Designing a nanobody against an Ectobacillus nucleotidyltransferase family protein

The target was a nucleotidyltransferase family protein from Ectobacillus: MTDNEELFKKLQERAMDIKQFNVEQLGIFGSFARGDATETSDIDILVKFNDGHKKFKSYMGLKFYLEGLLGREVDLVTSESIRKEIQPHIKEDIRYVQGL

The starting binder was this nanobody, numbered sequentially along its chain: QVQLQESGGGLVQAGGSLRLSCAGSGRTISTLPVAWFRQAPGKEREFVSSIEPDDGSTVYRDSVKGRFTIARDNAANAVYLQMNSLKPEDTAVYYCAALDYNRRTLYWGQGTQVTVSS

The predicted pose of the binder on its target:
Amino acid sequence: MTDNEELFKKLQERAMDIKQFNVEQLGIFGSFARGDATETSDIDILVKFNDGHKKFKSYMGLKFYLEGLLGREVDLVTSESIRKEIQPHIKEDIRYVQGL
Amino acid sequence: QVQLQESGGGLVQAGGSLRLSCAGSGRTISTLPVAWFRQAPGKEREFVSSIEPDDGSTVYRDSVKGRFTIARDNAANAVYLQMNSLKPEDTAVYYCAALDYNRRTLYWGQGTQVTVSS
């Protein structure tokens, strides 16, 4: 019963903890957002860090935190790293955490 | 794609110094953030230091600030960790890692042992 609503609820409940990683935006996209994830699917998460805060430690710290929270591998994609060919796909699917 | 090889570890007396090297091959690491992690027996791998490609800014875990210095040598396709004033608590296997945001891949080296005796 790990559906996208349960995962999104976990993220939403921890918004204040996530904010401590200097996160401006965070959202679930990909197969979990569409509802077609399998038992082995990674969770696709888009992140935008506050200006000047995209650093190795912030990225990896957040990735590890989210993997611990969600119990599954997280594919953490930064907003600056998105290639133009995949942007429309992300826009269709993404669900943002509020309160960041 | 990116292969990393650490070197420079060894046995050193407390108060001593070591310089670790992280050499990249396959692709250049000059455009990637690079970090050092360490793992002591029975403990989780922990962040030590990182260096950014753009502005060269650095981050250190609090317990190593002032003792460790990370530096990048793009001509050598390498990153170094100068470790001064070593303490027994610094004993660990040290790993370098390079992060490719575009491929969403974290490349790890095989590690180099650092042992600090009292």
């Amino acid at each position: 019963m790990t559906d996208n609503e349960e995962l999104f609820k976990k993220l939403q409940e921890r918004a204040m903890d996530i904010k401590q990683f200097n996160v401006e935006q965070l959202g679930i996209f990909g197969s979990f957002a569409r509802g077609d994830a399998t038992e082995t699917s990674d969770i696709d998460i888009l992140v935008k860090f506050n200006d000047g805060h995209k650093k190795f430690k912030s990225y990896m710290g957040l990735k590890f935190y989210l993997e611990g929270l969600l119990g599954r591998e997280v594919d953490l994609v930064t907003s600056e790293s998105i290639r133009k060919e995949i942007q429309p796909h992300i826009k269709e699917d993404i669900r943002y955490v509020q309160g960041l | 794609q990116v292969q990393l090889q650490e070197s420079g570890g060894g046995l050193v007396q407390a108060g001593g110094s070591l310089r670790l090297s992280c050499a990249g091959s396959g692709r250049t690491i000059s455009t990637l953030p690079v970090a050092w992690f360490r793992q002591a027996p029975g403990k989780e791998r922990e962040f030590v230091s990182s260096i950014e490609p753009d502005d060269g800014s650095t981050v250190y875990r609090d317990s190593v600030k002032g003792r460790f210095t990370i530096a990048r040598d793009n001509a050598a396709n390498a990153v170094y960790l100068q470790m001064n004033s070593l303490k027994p608590e610094d004993t660990a296997v040290y790993y370098c890692a390079a992060l490719d945001y575009n491929r969403r891949t974290l490349y790890w080296g095989q590690g180099t042992q650092v042992t600090v005796s009292s």

All structures and statements about binding here came from computation, not from experiment.

The first design took the starting nanobody as its template and changed valine 34 to isoleucine, serine 57 to glutamate and leucine 99 to phenylalanine. It was predicted to bind worse. In the template, Val34 of CDR1 had grazed target Phe56, Ser57 of CDR2 had hydrogen bonded to target Lys55, and Leu99 of CDR3 had rested against target Phe56 and Tyr59. The mutant could not be placed reliably on the target. A lost hydrogen bond or crowding among the aromatic rings may have been responsible, but the three effects could not be separated.

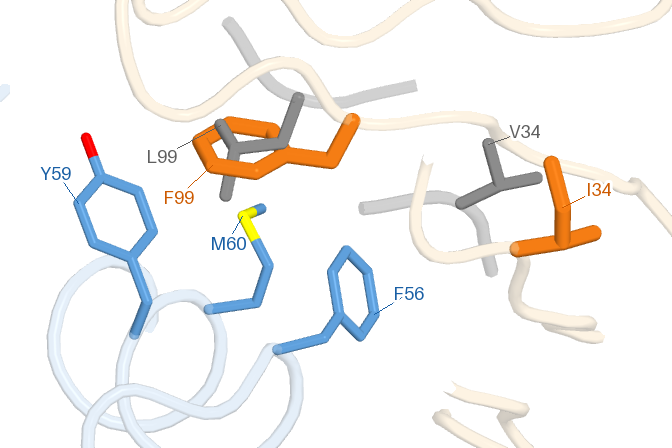
Leucine 99 to phenylalanine and valine 34 to isoleucine, with old side chains in gray, new ones in orange, and target Phe56, Tyr59 and Met60 in blue. Throughout, dashed lines are the polar contacts of just the one model drawn; some don't hold up in repeat predictions, and the text doesn't count them.

Mutating arginine 104 to phenylalanine in CDR3 made the modelled interface deteriorate. The arginine had formed a salt bridge with target Asp75 while lying against that residue and Val77 on a target strand. Phenylalanine offered nonpolar surface but no charge, and no dependable complex emerged, suggesting that the charge pairing mattered.

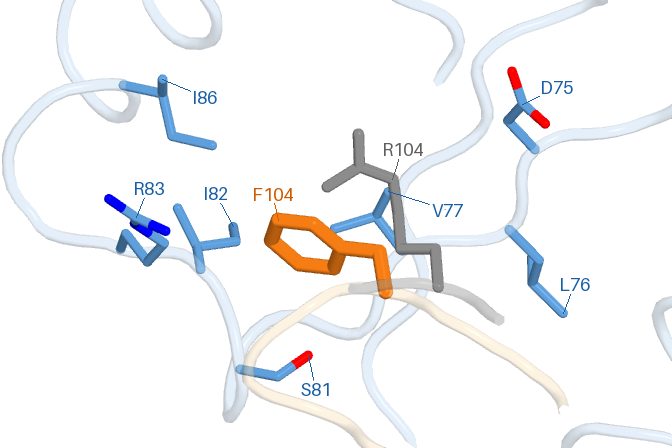
Arginine 104 to phenylalanine, near target Asp75, Leu76 and Val77.

The third design combined proline 33 to leucine, tyrosine 101 to valine and leucine 106 to phenylalanine. It was computed to be strongly unfavorable. Pro33 of CDR1 had touched target Phe56. In CDR3, Tyr101 had spanned target Lys54, Tyr59 and Thr78, and Leu106 had met target Phe56 and Met60. With three contact residues altered and the resulting orientation uncertain, no single mutation could be blamed.

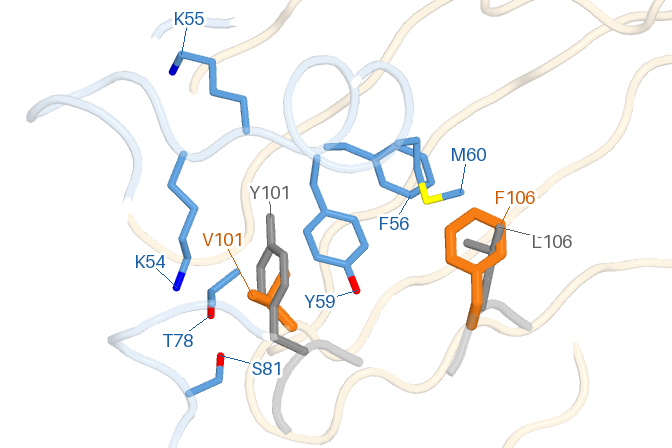
Tyrosine 101 to valine and leucine 106 to phenylalanine, overlaid on the template's pose beside target Lys54, Phe56, Tyr59 and Met60.

With proline 33 to leucine alone, the nanobody was predicted to bind much worse. The compact proline ring had sat directly against target Phe56, whereas the leucine mutant had no well-defined position on the target. The longer, branched side chain probably lacked room beside the aromatic ring. This mutation was sufficient to account for a loss like the preceding one, leaving the other two mutations of that design unjudged.

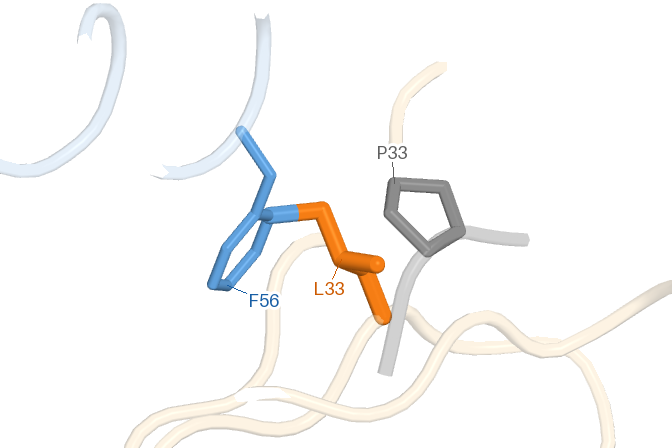
Proline 33 to leucine, beside target Phe56.

Next, tyrosine 101 to isoleucine was paired with leucine 106 to glycine, and the modelled interface deteriorated sharply. No trustworthy new contacts could be read. Isoleucine lacked the broad ring that had lain against target Lys54, Tyr59 and Thr78, and glycine left no side chain to cover target Phe56 and Met60. Both mutations plausibly removed packing surface from CDR3.

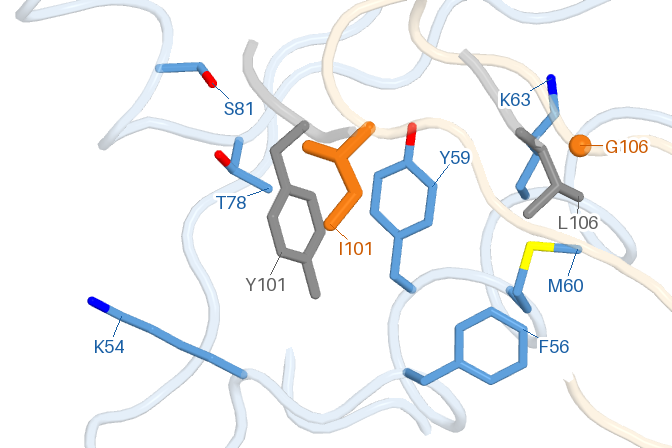
Tyrosine 101 to isoleucine and leucine 106 to glycine, with target Lys54, Phe56, Tyr59, Met60 and Thr78.

A design carrying asparagine 102 to aspartate and leucine 106 to arginine was predicted to bind far worse. Asn102 of CDR3 had only brushed target Ser81, while Leu106 had occupied the nonpolar patch formed by target Phe56 and Met60. The mutant's placement was unreliable, but the cost of burying a charged arginine on that patch offered a likely explanation.

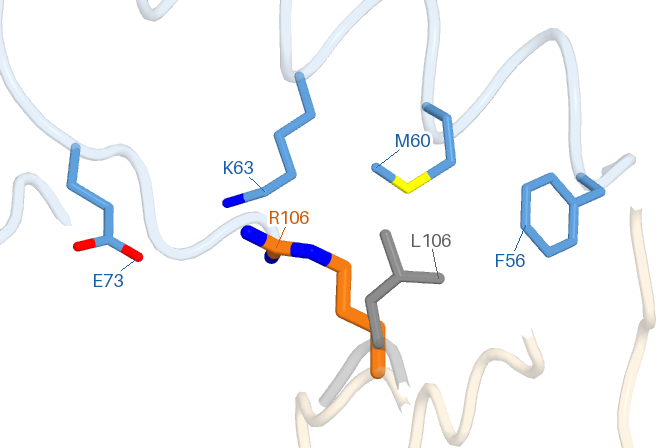
Leucine 106 to arginine, overlaid on the template's pose near target Phe56, Met60, Lys63 and Glu73.

Asparagine 102 to aspartate was then made by itself, and the modelled interface improved. Where the amide had scarcely reached the target, the similarly sized carboxylate formed a hydrogen bond with target Ser81 and a salt bridge with target Lys84. Binder Arg104 also gained a salt bridge with target Glu85. A negative charge evidently suited this site, which pointed to Arg106 as the cause of the preceding loss. The Asp102 design became the template.

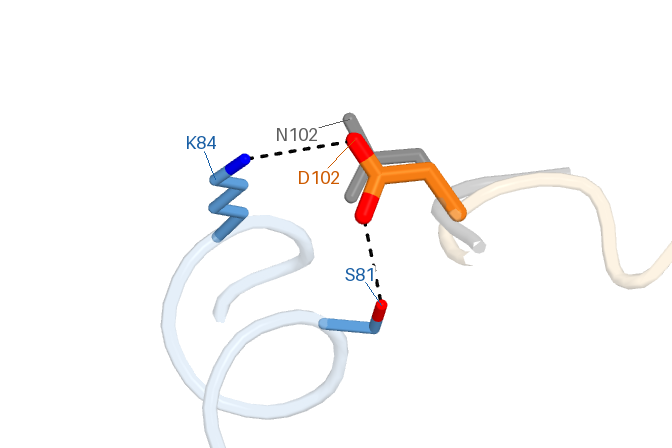
Asparagine 102 to aspartate, with target Ser81 and Lys84.

Changing threonine 31 to glycine in CDR1 left predicted binding essentially unchanged. Neither residue made a persistent contact with the target, so removing the side chain apparently cost the interface little. The mutation was not kept.

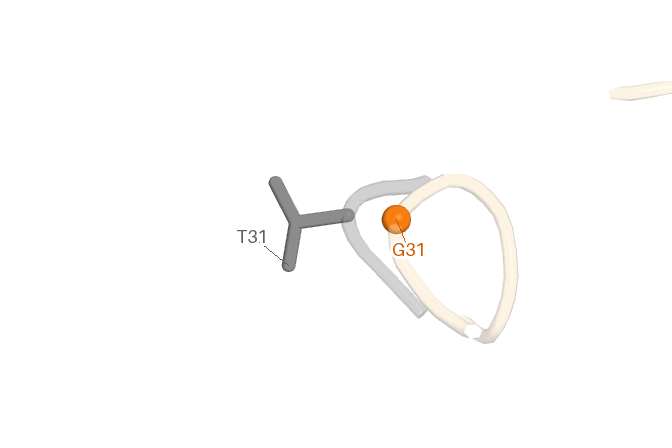
Threonine 31 to glycine, with no target residue close enough to be drawn.

The mutation of glutamate 52 to aspartate in CDR2 was computed to be highly unfavorable. Glu52 had lain along target Lys55 and hydrogen bonded to the backbone of target Phe56, and the aspartate mutant gave no convincing complex. Because the charge was preserved and only one methylene group was removed, reach was the likely problem. A backbone partner could not swing toward a shorter side chain as a flexible lysine might.

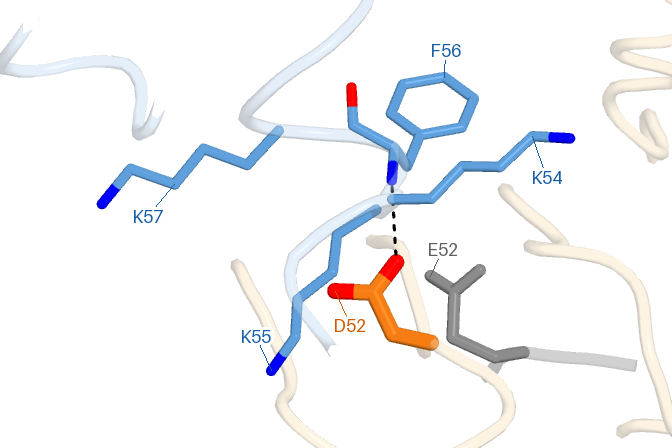
Glutamate 52 to aspartate, beside target Lys54, Lys55, Phe56 and Lys57.

The tenth design introduced valine 34 to methionine and leucine 106 to phenylalanine. It was predicted to bind much better and became the template. Met34, like the valine before it, only skimmed target Phe56. Phe106 kept the leucine's contacts with target Phe56 and Met60 and extended to Tyr59 and Lys63 along the same helix. The binder's framework residues Phe37 and Trp108 gained contacts with target Met60, while binder Leu99 lost one. Fuller coverage of the helix by the larger, flat ring seemed the best explanation, although a contribution from Met34 could not be excluded.

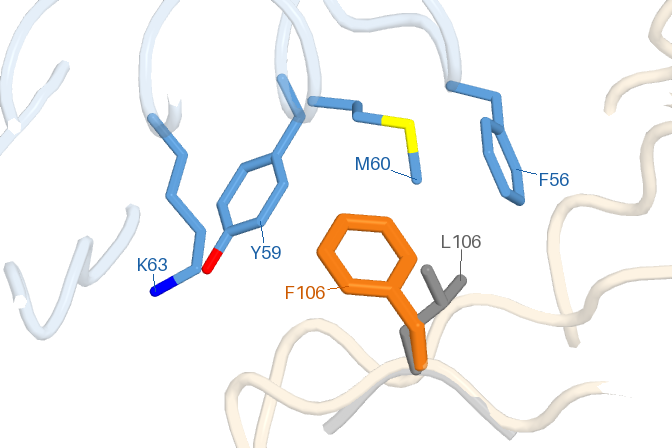
Leucine 106 to phenylalanine, with target Phe56, Tyr59, Met60 and Lys63.

When aspartate 102 to glycine was combined with phenylalanine 106 to glycine, the modelled interface deteriorated severely. One mutation removed the carboxylate that had engaged target Ser81 and Lys84, and the other removed the ring that had covered target Phe56, Tyr59, Met60 and Lys63. Two glycines may also have loosened CDR3, though the model was too uncertain to show this.

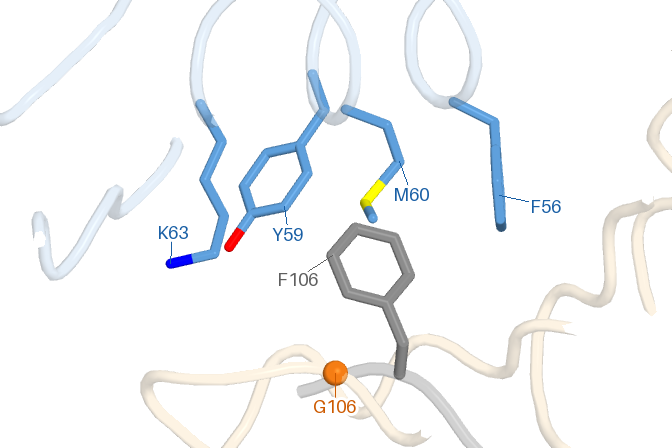
Phenylalanine 106 to glycine, with target Phe56, Tyr59, Met60 and Lys63.

Leucine 32 to tyrosine, proline 33 to leucine and aspartate 102 to arginine were together computed to be very unfavorable. Leu32 had made no lasting target contact, and the mutant could not be positioned with confidence. Leucine at position 33, next to target Phe56, had already been damaging alone. Arg102 also put a positive charge where the aspartate had paired with target Lys84, so crowding and repulsion may both have contributed.

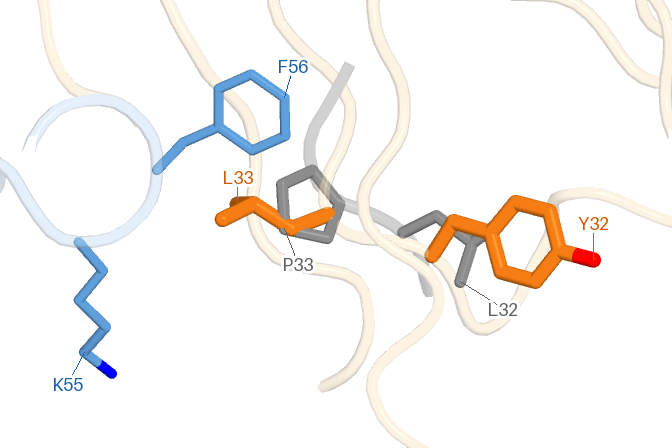
Proline 33 to leucine and leucine 32 to tyrosine, near target Lys55 and Phe56.

Another design changed tyrosine 101 to asparagine and phenylalanine 106 to glycine. It was predicted to bind much worse. In the template, Tyr101 had contacted target Lys54, Tyr59 and Thr78, with a hydrogen bond from its backbone to target Ser81, and Phe106 had covered the helix around target Met60. Losing both rings probably stripped away much of the CDR3 packing, and no credible binding geometry remained.

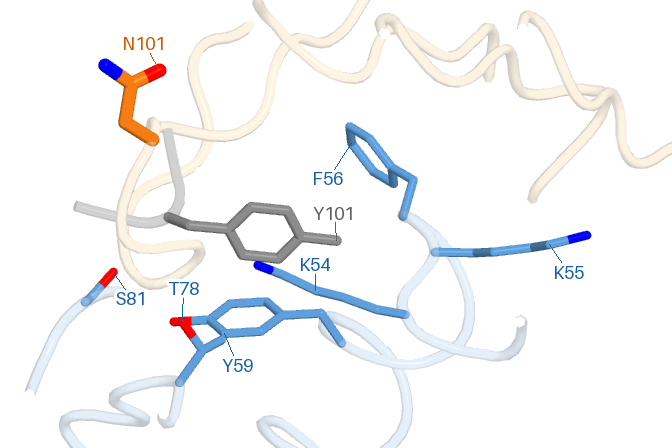
Tyrosine 101 to asparagine, overlaid on the template's pose with target Lys54, Tyr59, Thr78 and Ser81.

Threonine 105 to lysine was computed to be neutral. Although this CDR3 position lay between the contact residues Arg104 and Phe106, neither threonine nor lysine engaged the target consistently. The added charge apparently found no partner, and the template kept Thr105.

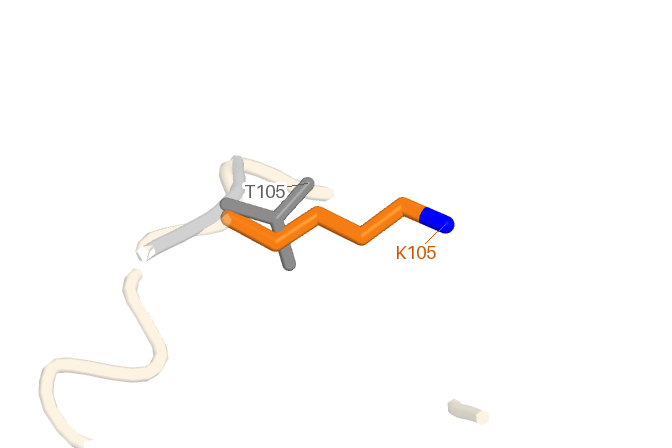
Threonine 105 to lysine, with no target residue near enough to appear.

Threonine 31 to glycine was tried again, now alongside Met34, Asp102 and Phe106, and the modelled interface stayed about the same. Position 31 still had no stable contact with the target in either form, and the threonine was retained.

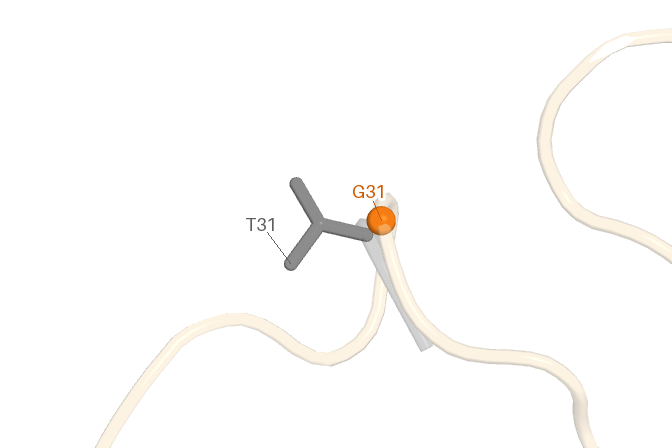
Threonine 31 to glycine, with no target residue within drawing range.

After the mutation of leucine 99 to tyrosine, the nanobody was predicted to bind far worse. Leu99 had fitted against target Phe56 and Tyr59, but the tyrosine mutant settled into no reliable arrangement. Phenylalanine at this position had also been part of a poorer design, so a bulky, rigid ring probably did not fit the space. Burying the tyrosine hydroxyl may have added a further cost.

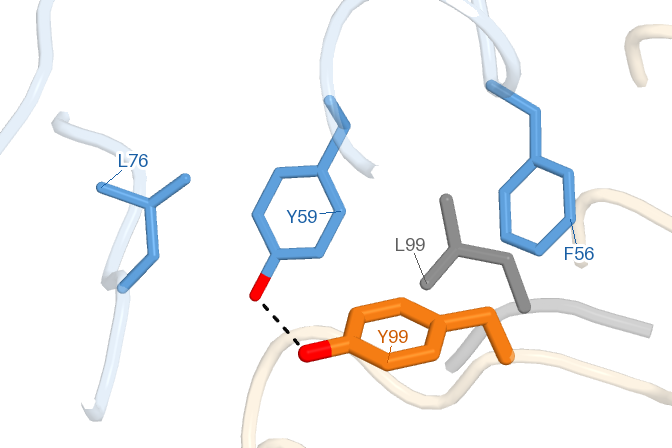
Leucine 99 to tyrosine, with target Phe56, Tyr59 and Leu76.

The next design changed threonine 28 to serine, proline 33 to alanine and proline 53 to serine. The modelled interface improved, and all three mutations were kept. Positions 28 in CDR1 and 53 in CDR2 had no sustained target contact before or after. Ala33 preserved the contact with target Phe56, consistent with a need for small size at this position rather than for proline itself. Binder Tyr101 gained a hydrogen bond to the backbone of target Phe56, and binder Ser57 regained the hydrogen bond to target Lys55 seen in the starting complex. Replacing two prolines may have let the loops adjust, but the contacts did not reveal which mutation was responsible.

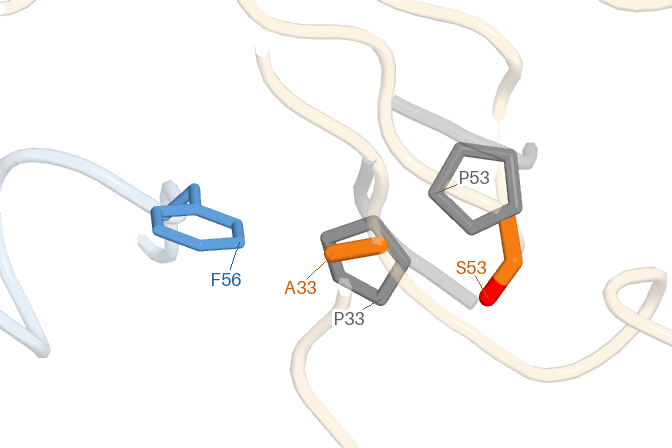
Proline 33 to alanine and proline 53 to serine, with target Phe56.

This design was the best overall and was predicted to bind much better than the starting nanobody, with a confidently modelled interface. It carried Ser28, Ala33, Met34, Ser53, Asp102 and Phe106 in the following sequence: QVQLQESGGGLVQAGGSLRLSCAGSGRSISTLAMAWFRQAPGKEREFVSSIESDDGSTVYRDSVKGRFTIARDNAANAVYLQMNSLKPEDTAVYYCAALDYDRRTFYWGQGTQVTVSS

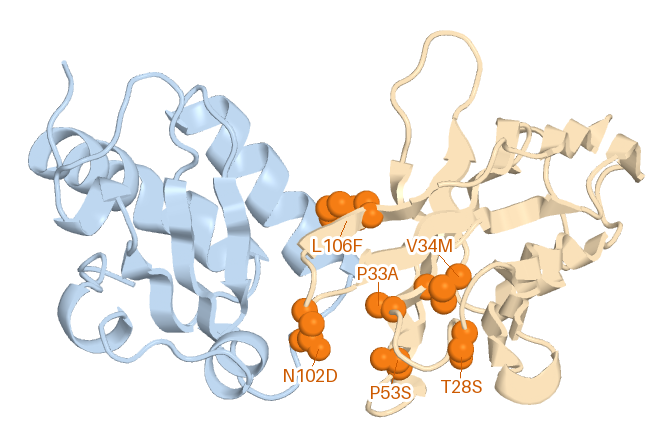
The whole final complex, with the target in pale blue, the binder in pale orange and the side chains that differ from the start as orange spheres.

Taken together, the predictions favored a binder that enclosed target Phe56 and its helical neighbors Tyr59 and Met60 with nonpolar side chains of well-matched size. On the binder, this meant a small residue at 33 alongside Ala35 and Ala97, leucine at 99 and phenylalanine at 106, supported by framework Phe37 and Trp108, with Phe47 against target Lys57. Tyr101 supplied both packing and hydrogen bonds, although it was never mutated alone. Around this core, the favored polar pairings were binder Glu52 with the backbone of target Phe56, binder Ser57 with target Lys55, binder Asp102 with target Ser81 and Lys84, and binder Arg104 with target Asp75.

The predictions disfavored leucine at binder position 33, tyrosine at 99, a shorter acid at 52 and an uncharged ring at 104. On the less direct evidence of combined mutations, they also disfavored glycine or arginine at 102 or 106, phenylalanine at 99 and smaller residues at 101. The substitutions tried at positions 31 and 105, which made no regular contact with the target, offered no predicted gain.